# Mutations in a minibinder directed at ferredoxin reductase

The target was ferredoxin reductase from Gammaproteobacteria.

Target sequence: MSEELLNVLVKKRELHTDSVVVLELAAMNGEALPSFEAGAHIDLHLGDGLIRQYSLCGDPADTSVYRLGVLKDPDSRGGSEAVHLNLLEGTELTISSPRNYFPLIAGATRSILIGGGIGITPMISMAHALSAEKQAFELHYCGRSRETSGFVDELGTVSFSSNVTLHFDTDGDDAKLNLDAILKGVDAKTHLYVCT

Starting binder: MEEEDKLTFYKDEDGKYYVNLEGYLFPIPGLEEEMIGVSFNFEDLDREKLIKIMKRIVRALLKGEVIIKDISKEELEELEE

The two are predicted to dock like this:
């Protein structure tokens, strides 16, 4: 069974920063999209054989959309630039079904999620899943500044906003991630996920 | 020394990543081309040594002090020694 391709529509496009765009992709006919588990990604087919993978950053319980965060990176050989330039609201594109090579692992009594920059995207989906299952977790978002970091306003409004700590370099030394404190008391049932 | 602050992630021909630290060749699961994601479970290793390894990996990733180096199957087998 090879991967299946889907035709989707850019239903919504938001610039979160000068370099971060957030897309919502929906099925052409309003149907539910294939379900996914936190940590999943999809391939975007961007034309001319250009295919790029992006983590799903939406709530896994919401099958009406796939949410993606895309950082503009001129060294991506045109992939992220094509997204920023061409994937406007109403644009149709081909994507893969979700695949998950970064799953949440069962059995934790404490989960620690650390996202740096655009690496926050799989962490957001994981936080949605852990929150929905009422599992203990903390989400640490590390970056240069609030102004260059996507998702900040969104993370202030989610139901798990009290589990989120922001660590921006421009907020001073007291805002730096304290890894020694975070790892204090880790045990056999503690799981740590880091993405940058 | 600057090399001591950078952490080399070896990428094999199948797209799997590895890091060689403290006498371990530590495999890194499920990574995207533009992001490096690492998960840790404290169950299966000497916990004190794992915490040390984890701190080194996390700090390198967050600071962007990472080198990604393609590695052949033969070179990978040499590192496993």

All structures were modeled, and every effect on binding is a computed estimate that has not been tested experimentally.

## The binder's helix, loop and pairing strand

K55L/V58Y was predicted to give a far poorer binder than the starting design, which remained the incumbent, the best design so far. In the binder's helix, Lys55 had formed a salt bridge with target Asp180, and Val58 had rested against target Leu179 and Val194. The variant could not be placed reliably on the target. Losing the charge pair or crowding a nonpolar patch with tyrosine could each have been responsible.

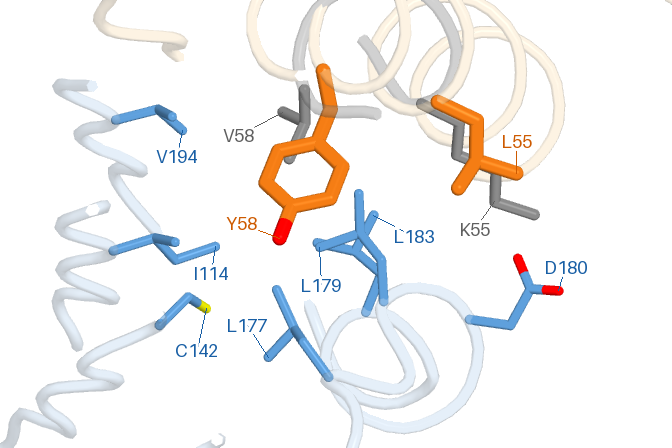
K55L/V58Y near target Leu179, Asp180, Leu183 and Val194, with old side chains in gray, new ones in orange and target residues in blue. Dashes in these pictures mark polar contacts in a single prediction; a bond that most other predictions lack is treated as absent in the text.

The binder with E33L/M35I was a weaker predicted hit than the incumbent. Loop position 33 made no steady contact before or after. Binder Met35 had reached target Ile118, Cys195 and Thr196, whereas isoleucine retained only Cys195, suggesting that a shorter, branched side chain could not span this surface.

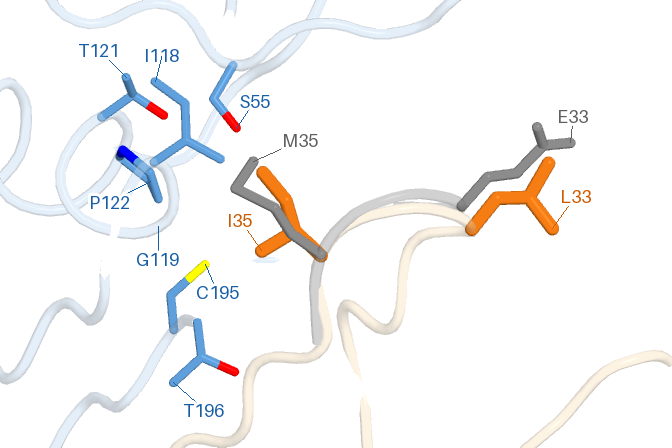
E33L/M35I, shown with target Ile118, Pro122, Cys195 and Thr196.

Following F40Y/M54P, the modeled complex was less stable. On the binder strand that paired with the target, Tyr40 preserved phenylalanine's backbone hydrogen bond and packing with target Leu192. In the helix, Pro54 kept methionine's contact with target Leu183 but lost Leu192, and the salt bridge from binder Arg59 to target Asp180 disappeared. Proline lacks the amide hydrogen that a helix relies on, making it the likelier cause.

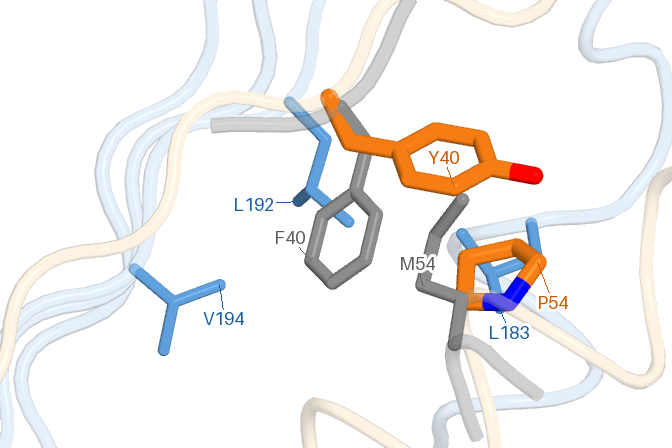
F40Y/M54P beside target Leu183, Leu192 and Val194.

## The loop before the strand and the end of the helix

For the Y10L/E34G variant, the interface was predicted to bind better, and it became the incumbent. Binder position 10 had no steady target contact, and position 34 only grazed the target in either form. Nearby, however, binder Glu32 gained contact with target Tyr54, and binder Glu33 formed a salt bridge with target Arg52. Glycine's flexibility may have let the loop settle, although its effect was not separated from that of Y10L.

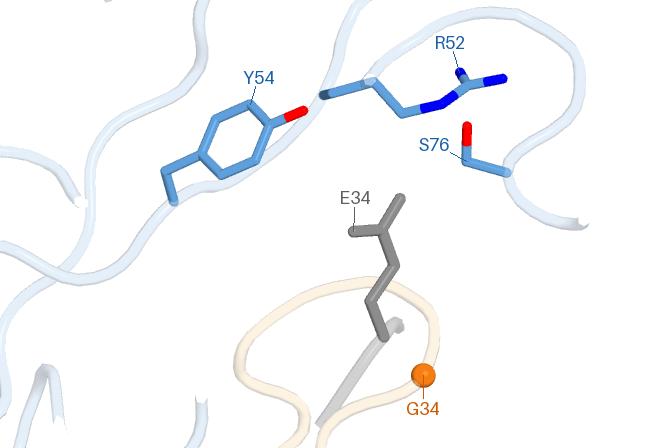
E34G near target Arg52, Tyr54 and Ser76.

R59Y/L61Y yielded what was expected to be a much poorer binder than the new incumbent. Binder Arg59 had lain against target Leu179, while its replacement found no steady partner. Binder Tyr61 still touched target Thr196 but lacked the backbone hydrogen bond that leucine had made to it. The helix end apparently accommodated this pair of rings poorly.

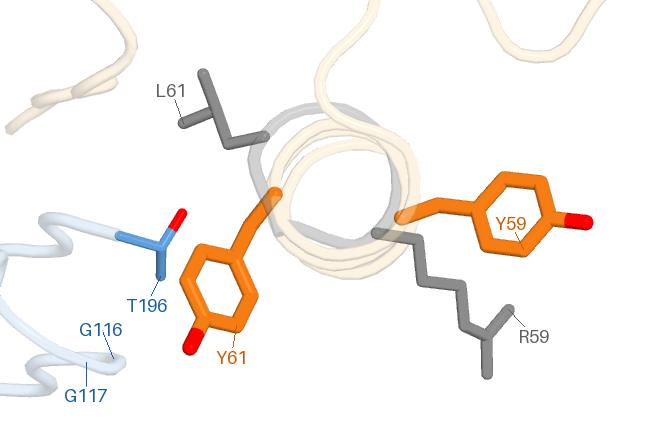
R59Y/L61Y near target Gly116, Gly117 and Thr196, with the old binder overlaid on the new pose.

With M35S/R59H, the binder was modeled as a weaker hit. Binder His59 maintained the contact with target Leu179. Binder Ser35 hydrogen-bonded to the backbone of target Thr196 but gave up methionine's packing against Ile118, Gly119, Pro122 and Cys195. As with isoleucine, reduced nonpolar coverage was a plausible cause.

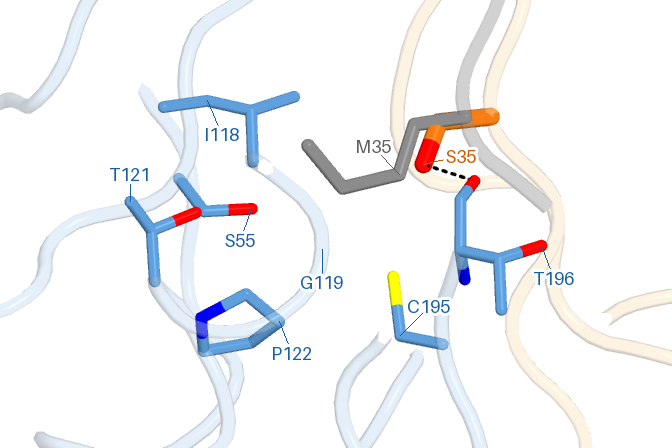
M35S among target Ile118, Gly119, Pro122, Cys195 and Thr196.

After L31G/K55R/L61M/L62A, the computed complex was far less stable. Glycine removed the contact of binder Leu31 with target Phe102, and Arg55, though still positive, did not keep the salt bridge to target Asp180. Binder Met61 only brushed target Thr196, while Ala62 lost leucine's contacts with target Cys142 and Thr196. The binder shifted, probably because several anchors weakened together.

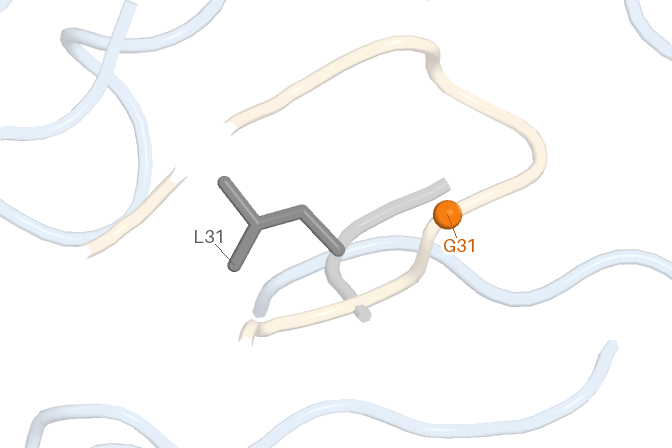
L31G, with the old binder overlaid on the new pose and no target residue close enough to draw.

The interface of the E33D/V58F variant was predicted to bind worse. Binder Asp33 preserved the salt bridge with target Arg52. Binder Phe58 kept target Val194 but exchanged Leu179 for Ile114 and Leu177, and binder Ile51 lost contact with target Val186. The larger ring may have disturbed the seating of the helix despite reaching new partners.

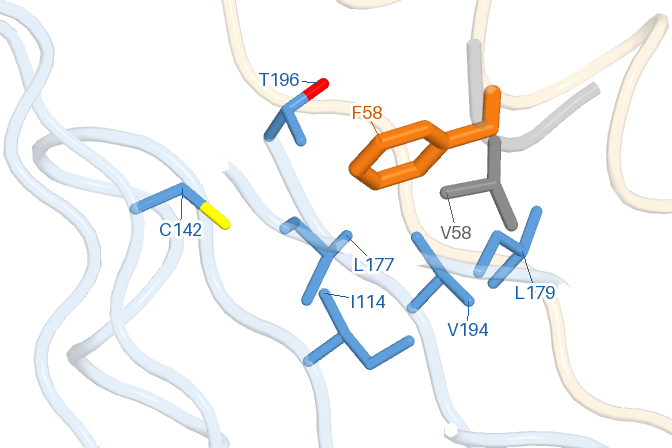
V58F among target Ile114, Leu177, Leu179 and Val194.

L31D/V58L was computed to make a far poorer binder. Binder Leu58 touched target Leu179 and Val194, just as valine had. Binder Asp31, by contrast, lost leucine's contact with target Phe102 and scarcely reached Gln53. Replacing a nonpolar loop residue with a charged one seemed the likelier cause, though a cost at position 58 could not be excluded.

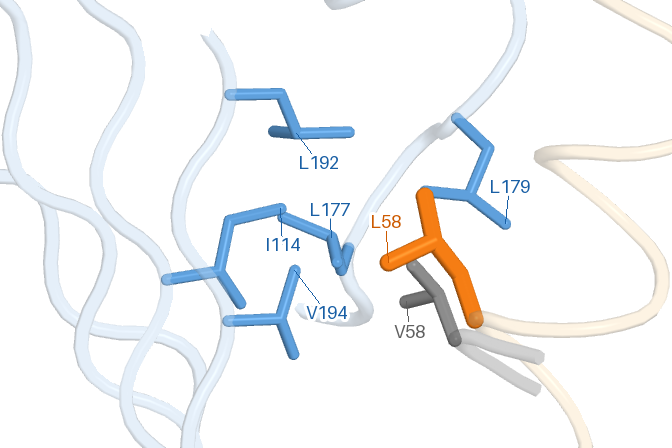
V58L near target Ile114, Leu179, Leu192 and Val194.

## The pairing strand and its flanks

For S39A/F42Q, the modeled interface bound better, and both mutations were carried forward. Binder Ala39 kept serine's contact with target Tyr193 and added Phe102, consistent with a methyl group suiting aromatic neighbors. Binder Gln42 gave up nearly all of phenylalanine's packing on the target loop around Val186 and Ala188, but binder Leu50 and Met54 gained contacts with target Asp187 and Thr190, respectively. Removing the ring may have let the helix approach that loop.

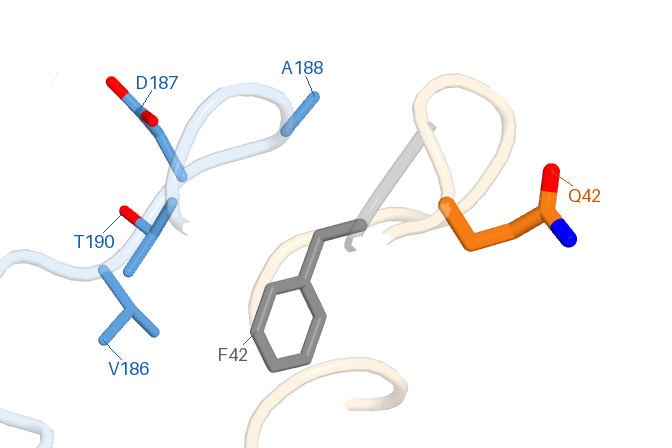
F42Q beside target Val186, Asp187, Ala188 and Thr190.

Introducing L31M/A39E/F40M/Q42L gave a much poorer predicted binder than this incumbent. Binder Met31 lost target Phe102, and binder Glu39 left target Phe102 and Tyr193 for Ile105. Binder Met40 no longer made the backbone hydrogen bond to target Leu192, while Leu42 remained marginal. A charge beside the aromatic patch may have loosened the strand pairing, but no mutation was tested alone.

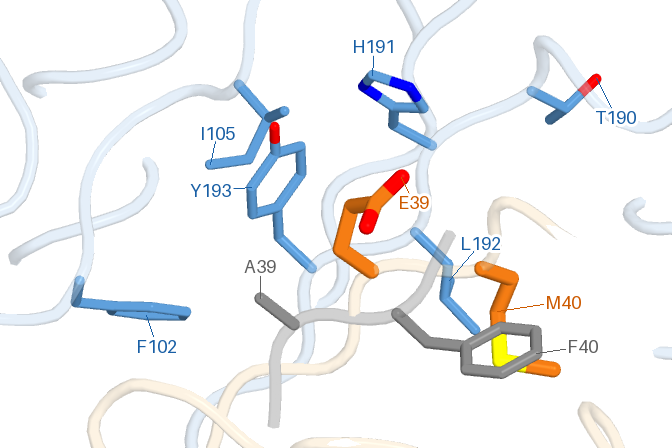
A39E/F40M near target Phe102, Ile105, Leu192 and Tyr193.

The binder with G30I/G37F/F40I/L50K was a stronger predicted hit and became the incumbent. Where binder Gly37 had hardly touched the target, phenylalanine lay against target Phe102, Pro122, Met123 and Cys195, apparently filling a nonpolar hollow. Binder Lys50 replaced leucine's contact at target Asp187 with packing on Val186 and hydrogen bonds to the backbone of Asp187, Ala188 and Thr190, as suits an amine on a long, flexible side chain. Binder Ile40 kept the backbone bond to target Leu192 and added packing there, whereas Ile30 had no steady contact. The contacts pointed to positions 37 and 50 without isolating either.

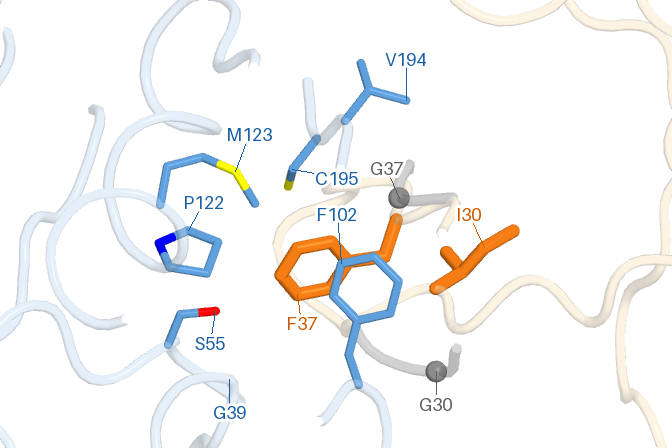
G30I/G37F, shown with target Phe102, Pro122, Met123 and Cys195.

## The adjoining faces of helix and strand

Following I51V/M54A, the complex was predicted to be about equally stable, and the incumbent was retained. Binder position 51 switched from target Val186 to Leu183, and Ala54 kept target Leu183 while losing Val186 and Leu192. Binder Lys50 gained contact with target Leu192, perhaps compensating. This tolerance of alanine suggested that the earlier proline had affected the backbone more than the packing.

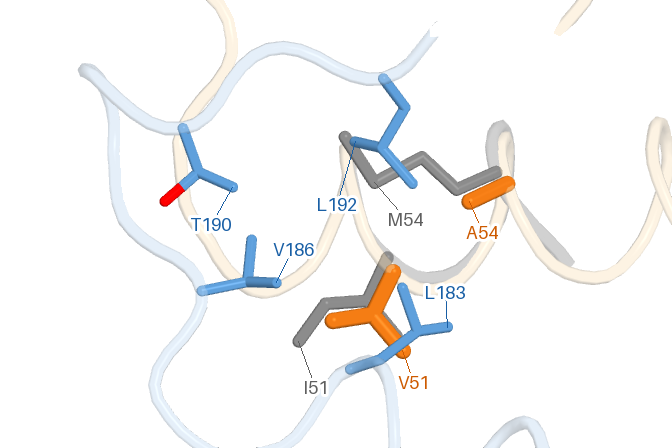
I51V/M54A near target Leu183, Val186, Thr190 and Leu192.

For the E33V/I40K variant, the interface was expected to bind far worse. Binder Val33 lost glutamate's contact with target Tyr54, and binder Lys40 touched target Ala188 in place of pairing with Leu192. The binder shifted, also losing the backbone bond between its Ile36 and target Thr196. The cost of burying a charge against leucine probably disrupted the strand.

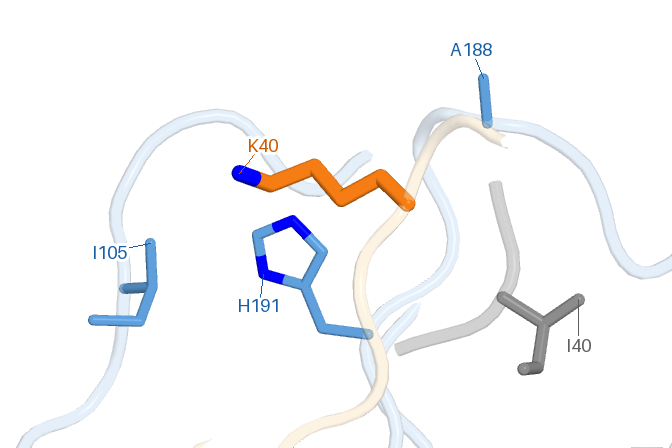
I40K near target Ile105, Ala188 and His191, with the old binder overlaid on the new pose.

A39L/V58I left predicted binding on par with the incumbent and was not adopted. Binder Leu39 kept target Tyr193 but traded Phe102 for Ile105. Binder Ile58 added target Leu192 to valine's contacts with Ile114 and Leu179. These nonpolar enlargements appeared to fit without offering a net gain.

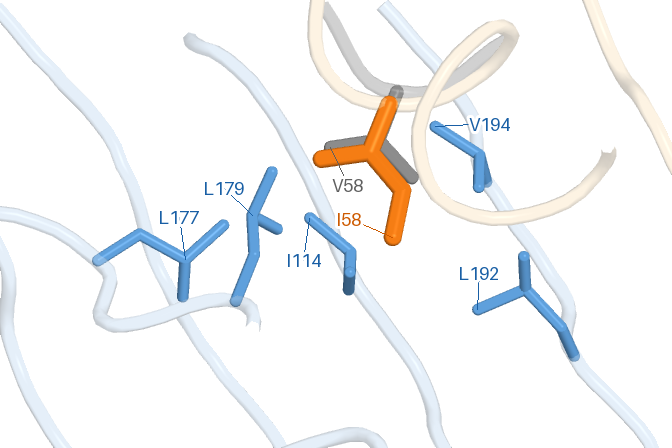
V58I among target Ile114, Leu179, Leu192 and Val194.

## The whole interface

The best design carried Y10L/G30I/E34G/G37F/S39A/F40I/F42Q/L50K. It was predicted to bind far better than the starting design, with a confidently modeled interface.

Final binder: MEEEDKLTFLKDEDGKYYVNLEGYLFPIPILEEGMIFVAINQEDLDREKKIKIMKRIVRALLKGEVIIKDISKEELEELEE

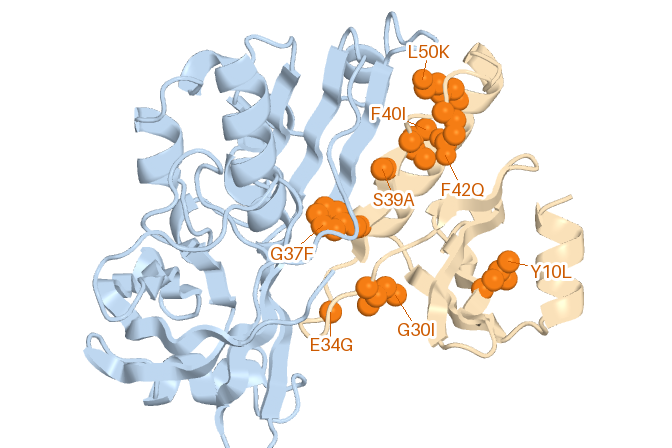
The final complex, with the target in pale blue, the binder in pale orange and side chains that differ from the start as orange spheres.

The predictions favored a binder strand whose positions 36, 38 and 40 formed backbone hydrogen bonds with target Thr196, Val194 and Leu192. Side-chain preferences were inferred from combined mutations. Along and just before the strand they were nonpolar: a long Met35 reaching target Ile118, an aromatic Phe37 against target Phe102 and Met123, alanine or leucine at 39 beside target Tyr193, and Ile40 on target Leu192.

In the binder's helix, the models favored Lys50 for the target backbone around Asp187, Lys55 for target Asp180, valine or isoleucine at 58, and leucines at 61 and 62. Positions 51 and 54 tolerated smaller nonpolar residues. The preferred binder loop combined Leu31, acidic residues near target Arg52 and a flexible Gly34. The predictions argued against charges at binder positions 31, 39 and 40, shorter side chains at 35, aromatic rings at 58 or at 59 and 61 together, and proline within the helix.